The target is the iron-sulfur cluster insertion protein ErpA from Psychromonas ingrahamii: MTSEVQVEVAMPIYFSDSAANKVKGLIAEEENPNMKLRVYVTGGGCSGFSYGFTFAETANEDDTKIENAGVTLLVDPMSLQYLVGGTVDYTNGLEGSRFFVNNPNATATCGCGSSFSM

The starting nanobody, numbered sequentially along its chain: QVQLQESGGGLVQAGGSLRLSCAASGRTFSINAMGWYRQAPGKEREFVATIDYDRNTYYADSVKGRFTISRDNAKNTVYLQMNSLKPEDTAVYYCAASTDLGGSLLDPDGGFDYWGQGTQVTVSS

A model of the two together, with the target as the first chain:
């Protein structure tokens, strides 16, 4: 018997209320209940890696799924390594309306906030 | 896949106005930013204006106060109202769209994946 069972972090990546609520609003506007947000990492950008965001209607078998407010965030296994401990968030401000990642594991970010290095 | 079709170009006298339209078709639900670029003969393509799905806008300094970008999300169409036209505005105007939901509106060269064929605007003296 384990003397202490604590789940401090059940999710490898966080999906903020702001981002989830934005996607929920888009699902309603597009009348597409299967819409999910996908975050991924690619090579490139000013700091060596870039975050990307797109919509998906289906998950791949090996995707990690994060739920918030009835909305699903998808991450593929390769990208997950670069996102662990980070938060997918949303802003509608001076740089316009966009999704972004706040990633505590990044060692540098580009001024635009869409590129990082490890 | 997204397809873009511009319309509304033409010949106009200096001081006049034109309104450009760009209709998107295909997988349009994934579009965030739409914008206008232009290219004059012998020059590099330059940024004019962008607008995102939530209708935040950004303009090149050379067109602020004269040009207005707008969009109709239900029709997947972006517009460029061009007032007080100058001969220097003569160019082929291209519509562009981005499906990158994380792109910054302030990066005029970043994130546009889809381009129209262009429409000619000619401003005579």

All structures and binding effects described here are predicted by computation, and none has been measured.

## Design 1: Arginine in CDR2

What does Y53R do in the nanobody's CDR2, beside a target helix?

Result: The calculation strongly favors it. Tyrosine rests on target L26 and hydrogen-bonds to E29; arginine keeps the L26 contact and forms a salt bridge with target E30. A positive charge probably suits this acidic patch. In CDR3, binder D100 and G102 also gain hydrogen bonds to target F53 and R98. This design becomes the parent sequence, on which further changes are made.

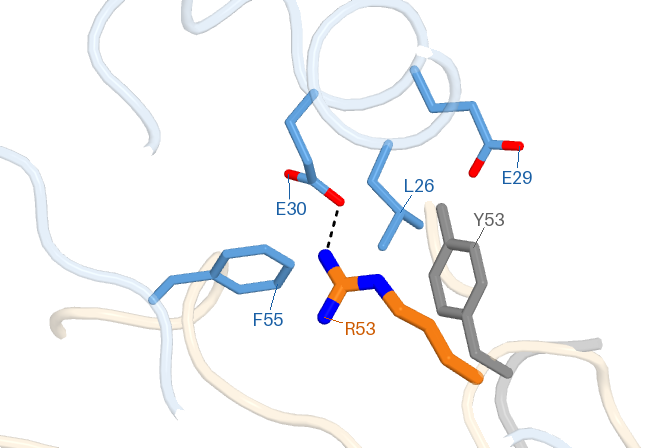
Y53R, with the old side chain gray, the new one orange, and target L26, E29, E30 and F55 blue. Dashes in these pictures mark polar contacts in a single prediction; the text counts only contacts that most of the models share.

## Design 2: Positions 53 and 56

How does R53Y + N56D fare?

Result: It comes out far behind in the prediction, with no reliable binding pose. The reversion removes the arginine that pairs with target E30, while aspartate replaces an amide that hydrogen-bonds to target N92 and lies against G96. Either change could contribute.

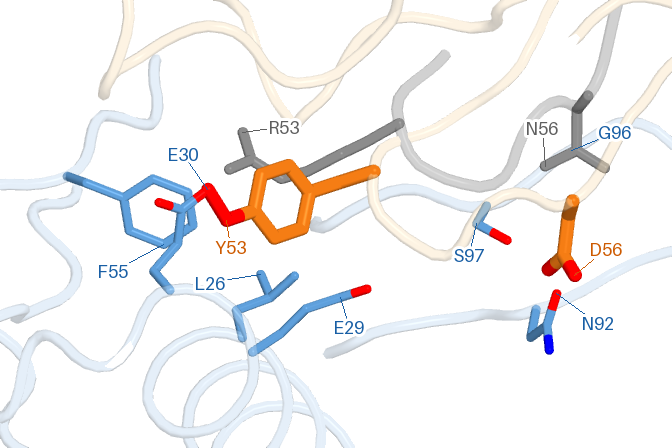
R53Y + N56D near target L26, E30, N92 and G96.

## Design 3: Tyrosines and a glutamate

What about R53Y + L101Y + L106E?

Result: The prediction is about level, so the parent sequence stays. Binder Y53 hydrogen-bonds to target E30 in place of the salt bridge. Y101 keeps leucine's backbone bonds to target F53 and F99 but packs less widely, and E106 brings a like charge close to target E95. These contacts do not explain what offsets the loss of arginine.

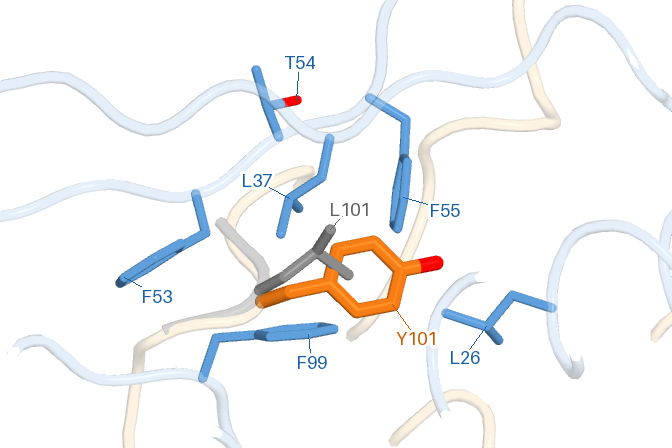
L101Y among target F53, T54, F55 and F99.

## Design 4: Threonine at 106

What follows from L106T, a smaller, more polar side chain in CDR3?

Result: It is strongly disfavored by the calculation. Threonine touches target E95, as leucine does, but binder G102 loses its bond to target R98, and binder F29 its contact with target E57. The cost may lie in how the loop sits.

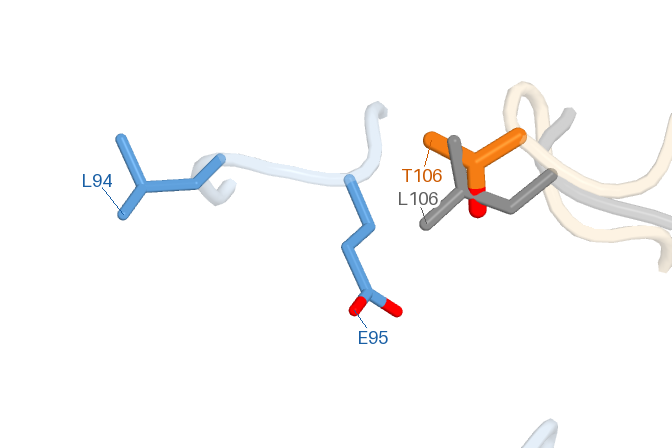
L106T beside target L94 and E95.

## Design 5: Serine at 106

And L106S, smaller still?

Result: This design falls far behind the parent sequence in the prediction. Serine makes no lasting target contact, and the bond from binder G102 to target R98 again disappears. Leucine's bulk against target E95 may help position CDR3.

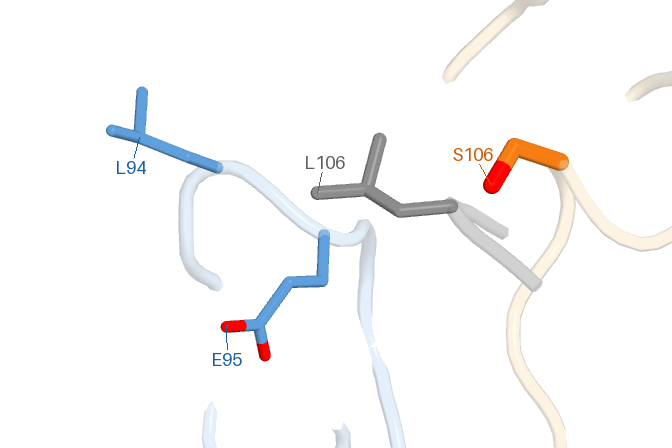
L106S beside target L94 and E95.

## Design 6: Moving a charge

What happens when T99E + D100N shifts a negative charge one place along CDR3?

Result: The pair comes out ahead in the prediction and joins the parent sequence. Binder E99 only grazes target F53 and T54, as threonine does, and N100 keeps aspartate's hydrogen bond to the target F53 backbone. The contacts do not explain the gain, and neither change can be credited alone.

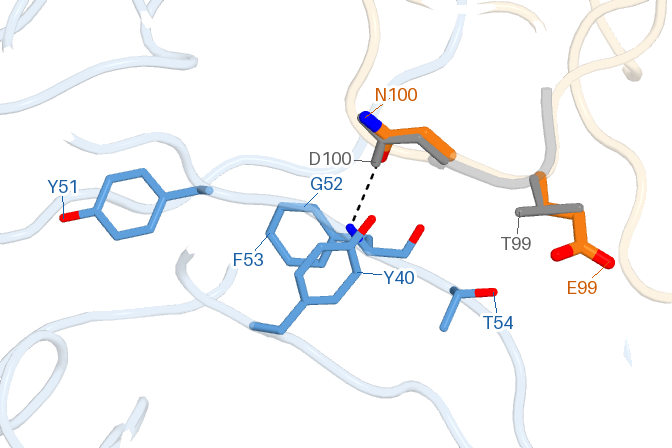
T99E + D100N near target Y40, G52, F53 and T54.

## Design 7: Positions 102 and 106

How does the calculation treat G102L + L106R?

Result: It heavily disfavors the pair and finds no dependable pose. Binder G102 bonds through its backbone to target R98, and a side chain may disturb that geometry. Arginine at 106 could in principle pair with target E95, which leucine rests on, but no benefit is apparent in this combination.

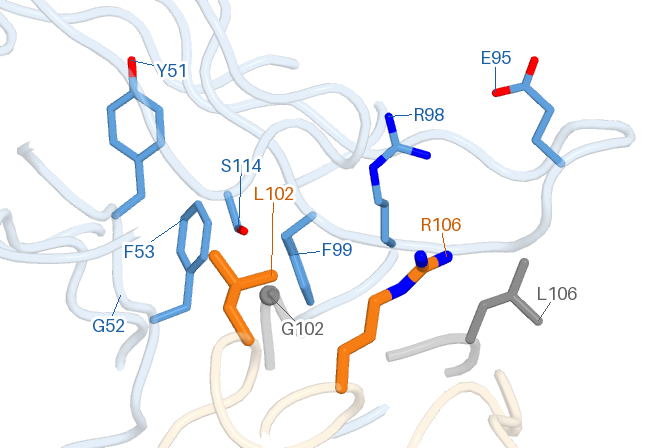
G102L + L106R near target F53, E95, R98 and F99.

## Design 8: A methyl group at 103

What does G103A do?

Result: The prediction is essentially unchanged, and the parent sequence keeps glycine. Both residues merely brush target E95 and R98, so the added methyl group seems to have little to engage or disturb.

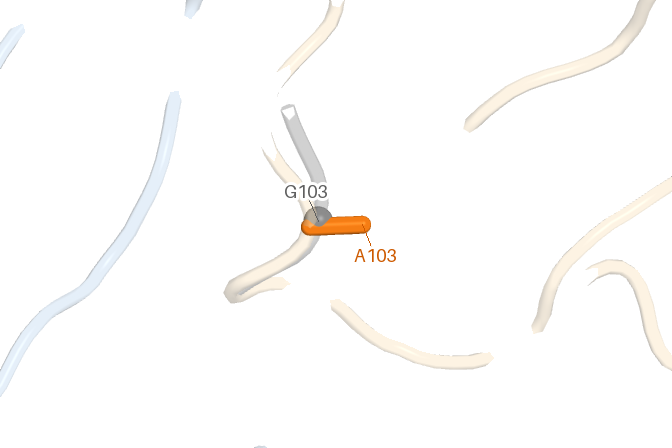
G103A, with no target residue near enough to be drawn.

## Design 9: Longer side chains

Where does N100Q + L101M land?

Result: Far behind in the prediction, without a trustworthy pose. In the parent sequence, N100 bonds to the target F53 backbone, while L101 pairs backbone to backbone with target F53 and F99 and nestles against them, T54 and F55. Both changes preserve the general chemistry, which suggests that length or shape matters at one position or both.

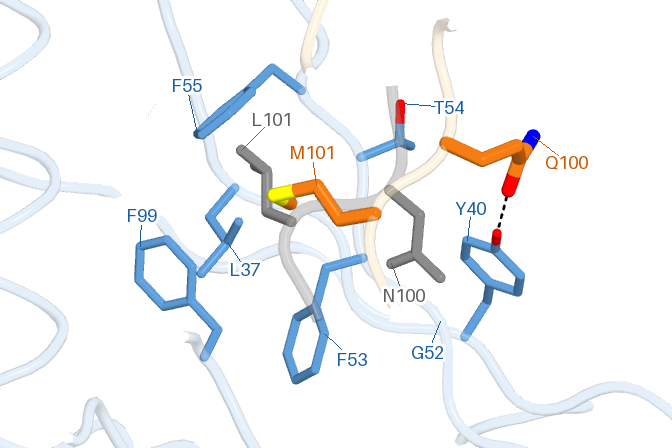
N100Q + L101M among target F53, T54, F55 and F99.

## Design 10: Valine at 100

What about N100V on its own?

Result: The calculation strongly disfavors it and cannot place the binder with confidence. Valine is nonpolar and branches close to the backbone, so it probably cannot reproduce asparagine's hydrogen-bonded fit against target F53.

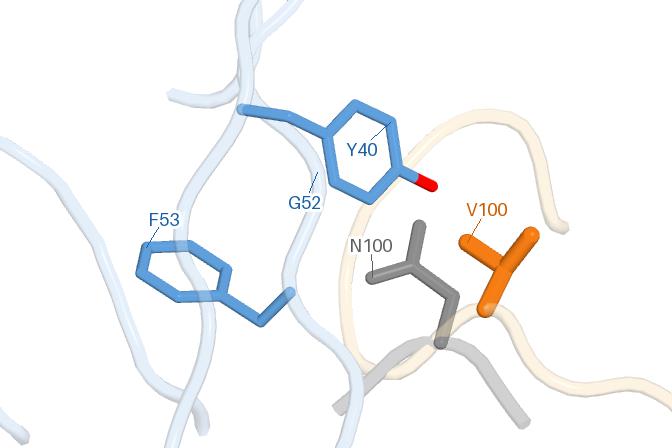
N100V near target Y40, G52 and F53.

## Design 11: Positions 30 and 100

How does S30N + N100H fare, spanning CDR1 and CDR3?

Result: It comes out far behind in the prediction, and the pose shifts. Binder H100 bonds to and packs against target Y40, leaving the F53 backbone, while N30 loses serine's light touch on target F55. New contacts form elsewhere, but binder D52 loses its bond to target S97, and D54 its salt bridge to target K22. The shifted arrangement appears to be a poor trade.

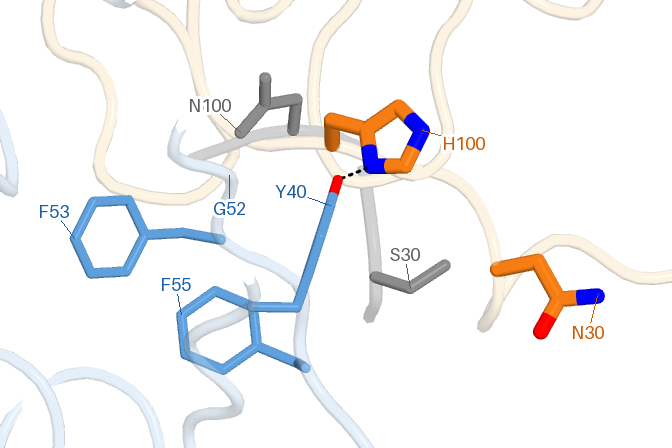
S30N + N100H near target Y40, G52, F53 and F55.

## Design 12: A change in each loop

What comes of A33L + R55G + G103A?

Result: The calculation favors this design, which becomes the parent sequence. Binder positions 33 and 55 have no stable target contact before or after, and A103 only skims target R98. Elsewhere, binder N32 gains a bond to the target S97 backbone, and N100 settles against target G52. The effect may be indirect, through loop shape. G103A alone makes little difference, pointing to the other changes or the combination.

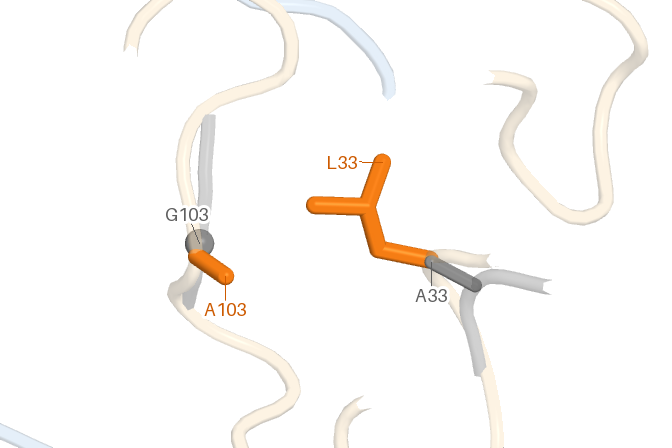
A33L and G103A, with no target residue close enough to show.

## Design 13: Polar side chains

What happens with F29H + L105Q?

Result: The pair is disfavored by the calculation. Binder F29 spreads across target E30, M35, F55 and E57, whereas histidine retains only F55. Q105 loses leucine's backbone bond to target E95 and most of its packing on E95 and G96. New hydrogen bonds from binder S30 and D52 apparently do not compensate.

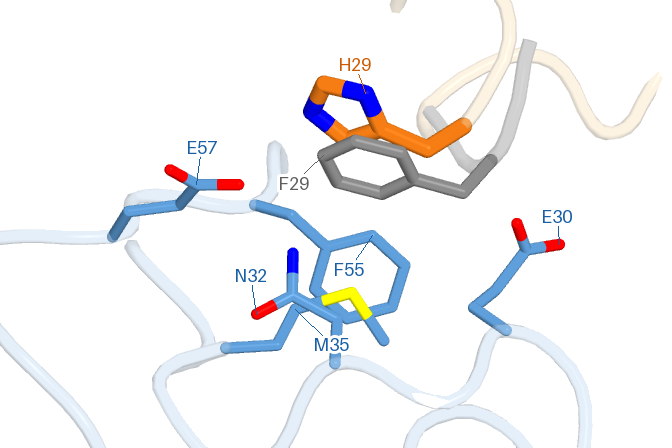
F29H among target E30, M35, F55 and E57.

## Design 14: Positions 52, 102 and 106

Where does D52N + G102I + L106E stand?

Result: The prediction puts it far behind. Binder I102 packs against target Y51, F53, F99 and S114, but glycine's bond to target R98 is gone. N52 and E106 lose their hold on target S97 and E95, and binder D54 loses its bonds to target Y90 and S97. The added packing seems not to repay the lost polar network.

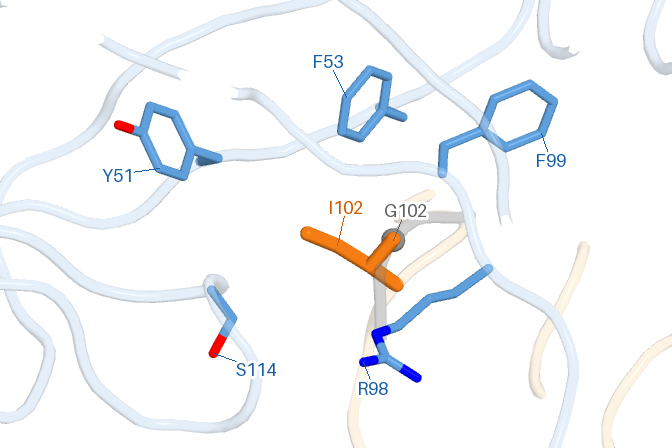
G102I among target Y51, F53, R98, F99 and S114.

## Design 15: Tryptophan at 103

What does the large ring of A103W do?

Result: The design comes out behind in the prediction. Alanine grazes target R98, and tryptophan adds only a light touch on S114. Meanwhile, binder S104 loses its packing on target E95, and binder L105 its backbone bond there, suggesting that the bulk displaces the neighboring stretch of loop.

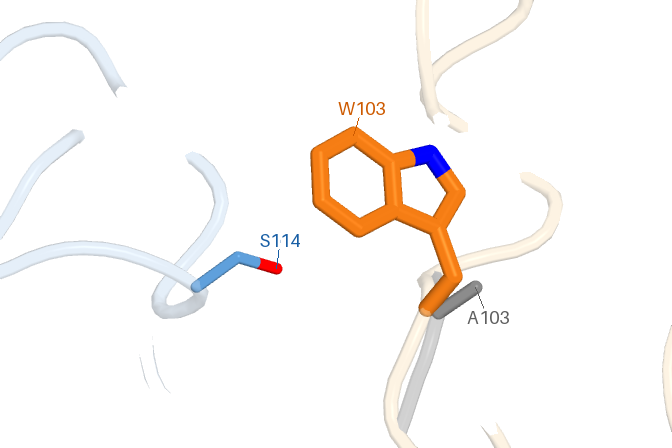
A103W near target S114.

## Design 16: An amide at 52

How does D52N fare alone?

Result: The calculation disfavors it. Asparagine keeps aspartate's bond to the target S97 backbone but no longer packs there. Binder N32 loses its own bond to that backbone, and binder N56 switches from target N92 to S97. Aspartate may help organize this network.

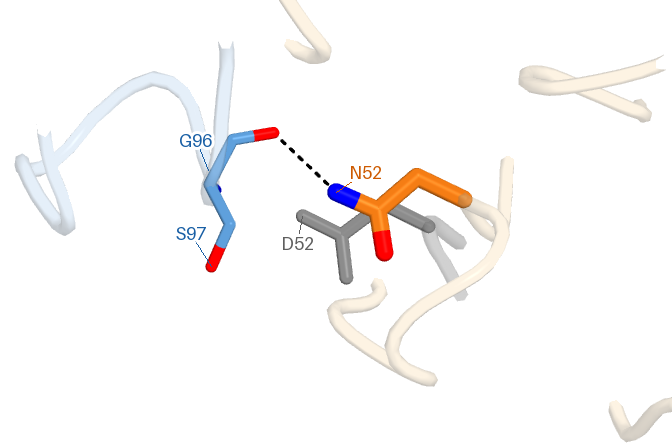
D52N beside target G96 and S97.

## Design 17: Histidines and an aspartate

What follows from R53H + L101D + G102H?

Result: It trails far behind in the prediction, with no convincing pose. Mostly neutral histidine replaces the arginine paired with target E30, a charge replaces the leucine lying among target phenylalanines, and a ring replaces the glycine bonded to target R98. Each is a plausible cost, but their shares cannot be separated.

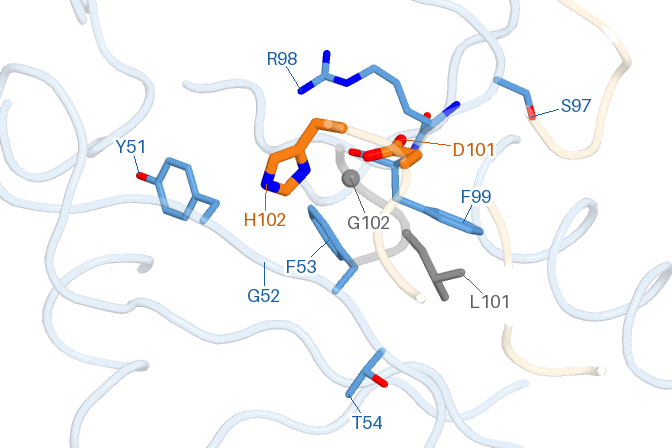
L101D and G102H, laid onto the parent sequence's pose, near target F53, T54, R98 and F99.

## Design 18: Positions 30, 32 and 102

What about S30M + N32T + G102Q?

Result: The calculation disfavors it by a wide margin. Binder M30 packs more fully on target F55 than serine does, but T32 loses asparagine's bond to target S97. Q102 trades target R98 for Y51, F53 and S114, while binder N100 and L101 lose their bonds to the target F53 backbone. Glutamine may be prying CDR3 away from that strand.

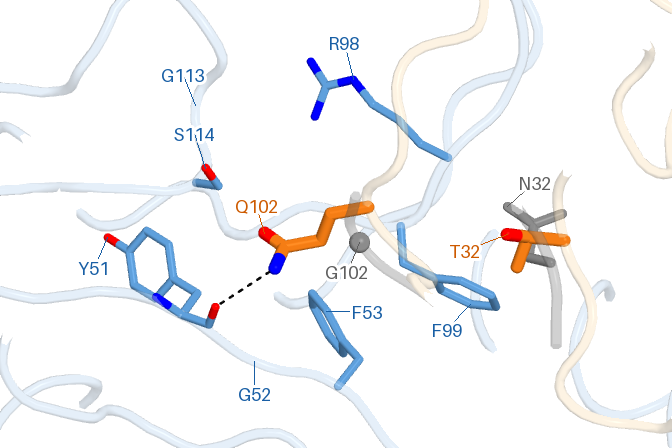
G102Q and N32T, with target Y51, F53, R98 and S114.

## What the predictions favor

The best overall is design 12, far ahead of the start in the prediction and with a confidently modelled interface. It carries A33L + Y53R + R55G + T99E + D100N + G103A.

Its sequence is: QVQLQESGGGLVQAGGSLRLSCAASGRTFSINLMGWYRQAPGKEREFVATIDRDGNTYYADSVKGRFTISRDNAKNTVYLQMNSLKPEDTAVYYCAASENLGASLLDPDGGFDYWGQGTQVTVSS

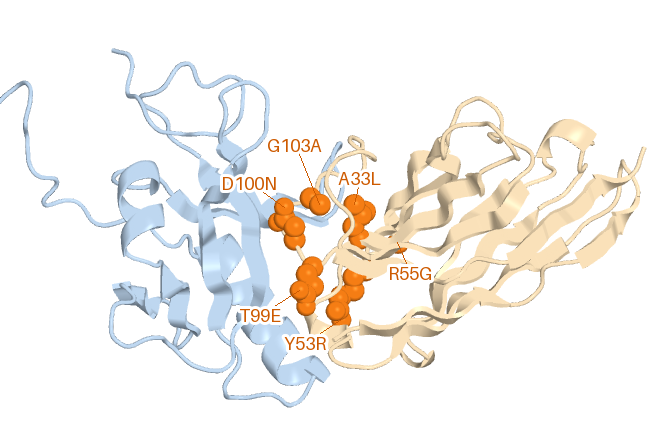
The final complex, with the target pale blue, the binder pale orange, and side chains that differ from the start as orange spheres.

The predictions favor a CDR3 that hydrogen-bonds along the target's strands. That means a short polar side chain at binder position 100, best seen with asparagine, against target G52 and F53; a hydrophobic one at 101, leucine or possibly tyrosine, against target F55 and F99; and glycine at 102, beside target R98. Leucines at 105 and 106 rest on the target loop at E95.

In the other loops, they favor phenylalanine at 29 over target M35 and F55, arginine at 53 facing target E30, and aspartate at 52 on target S97. Binder N32, D54 and N56 complete the polar network with target K22, Y90, N92 and S97.

The calculation argues against valine at binder position 100, tryptophan at 103, serine or threonine at 106, and asparagine at 52. Side chains at 102 also look best avoided, although they appear only alongside other changes. Above all, it disfavors new packing that comes at the expense of the existing backbone hydrogen bonds.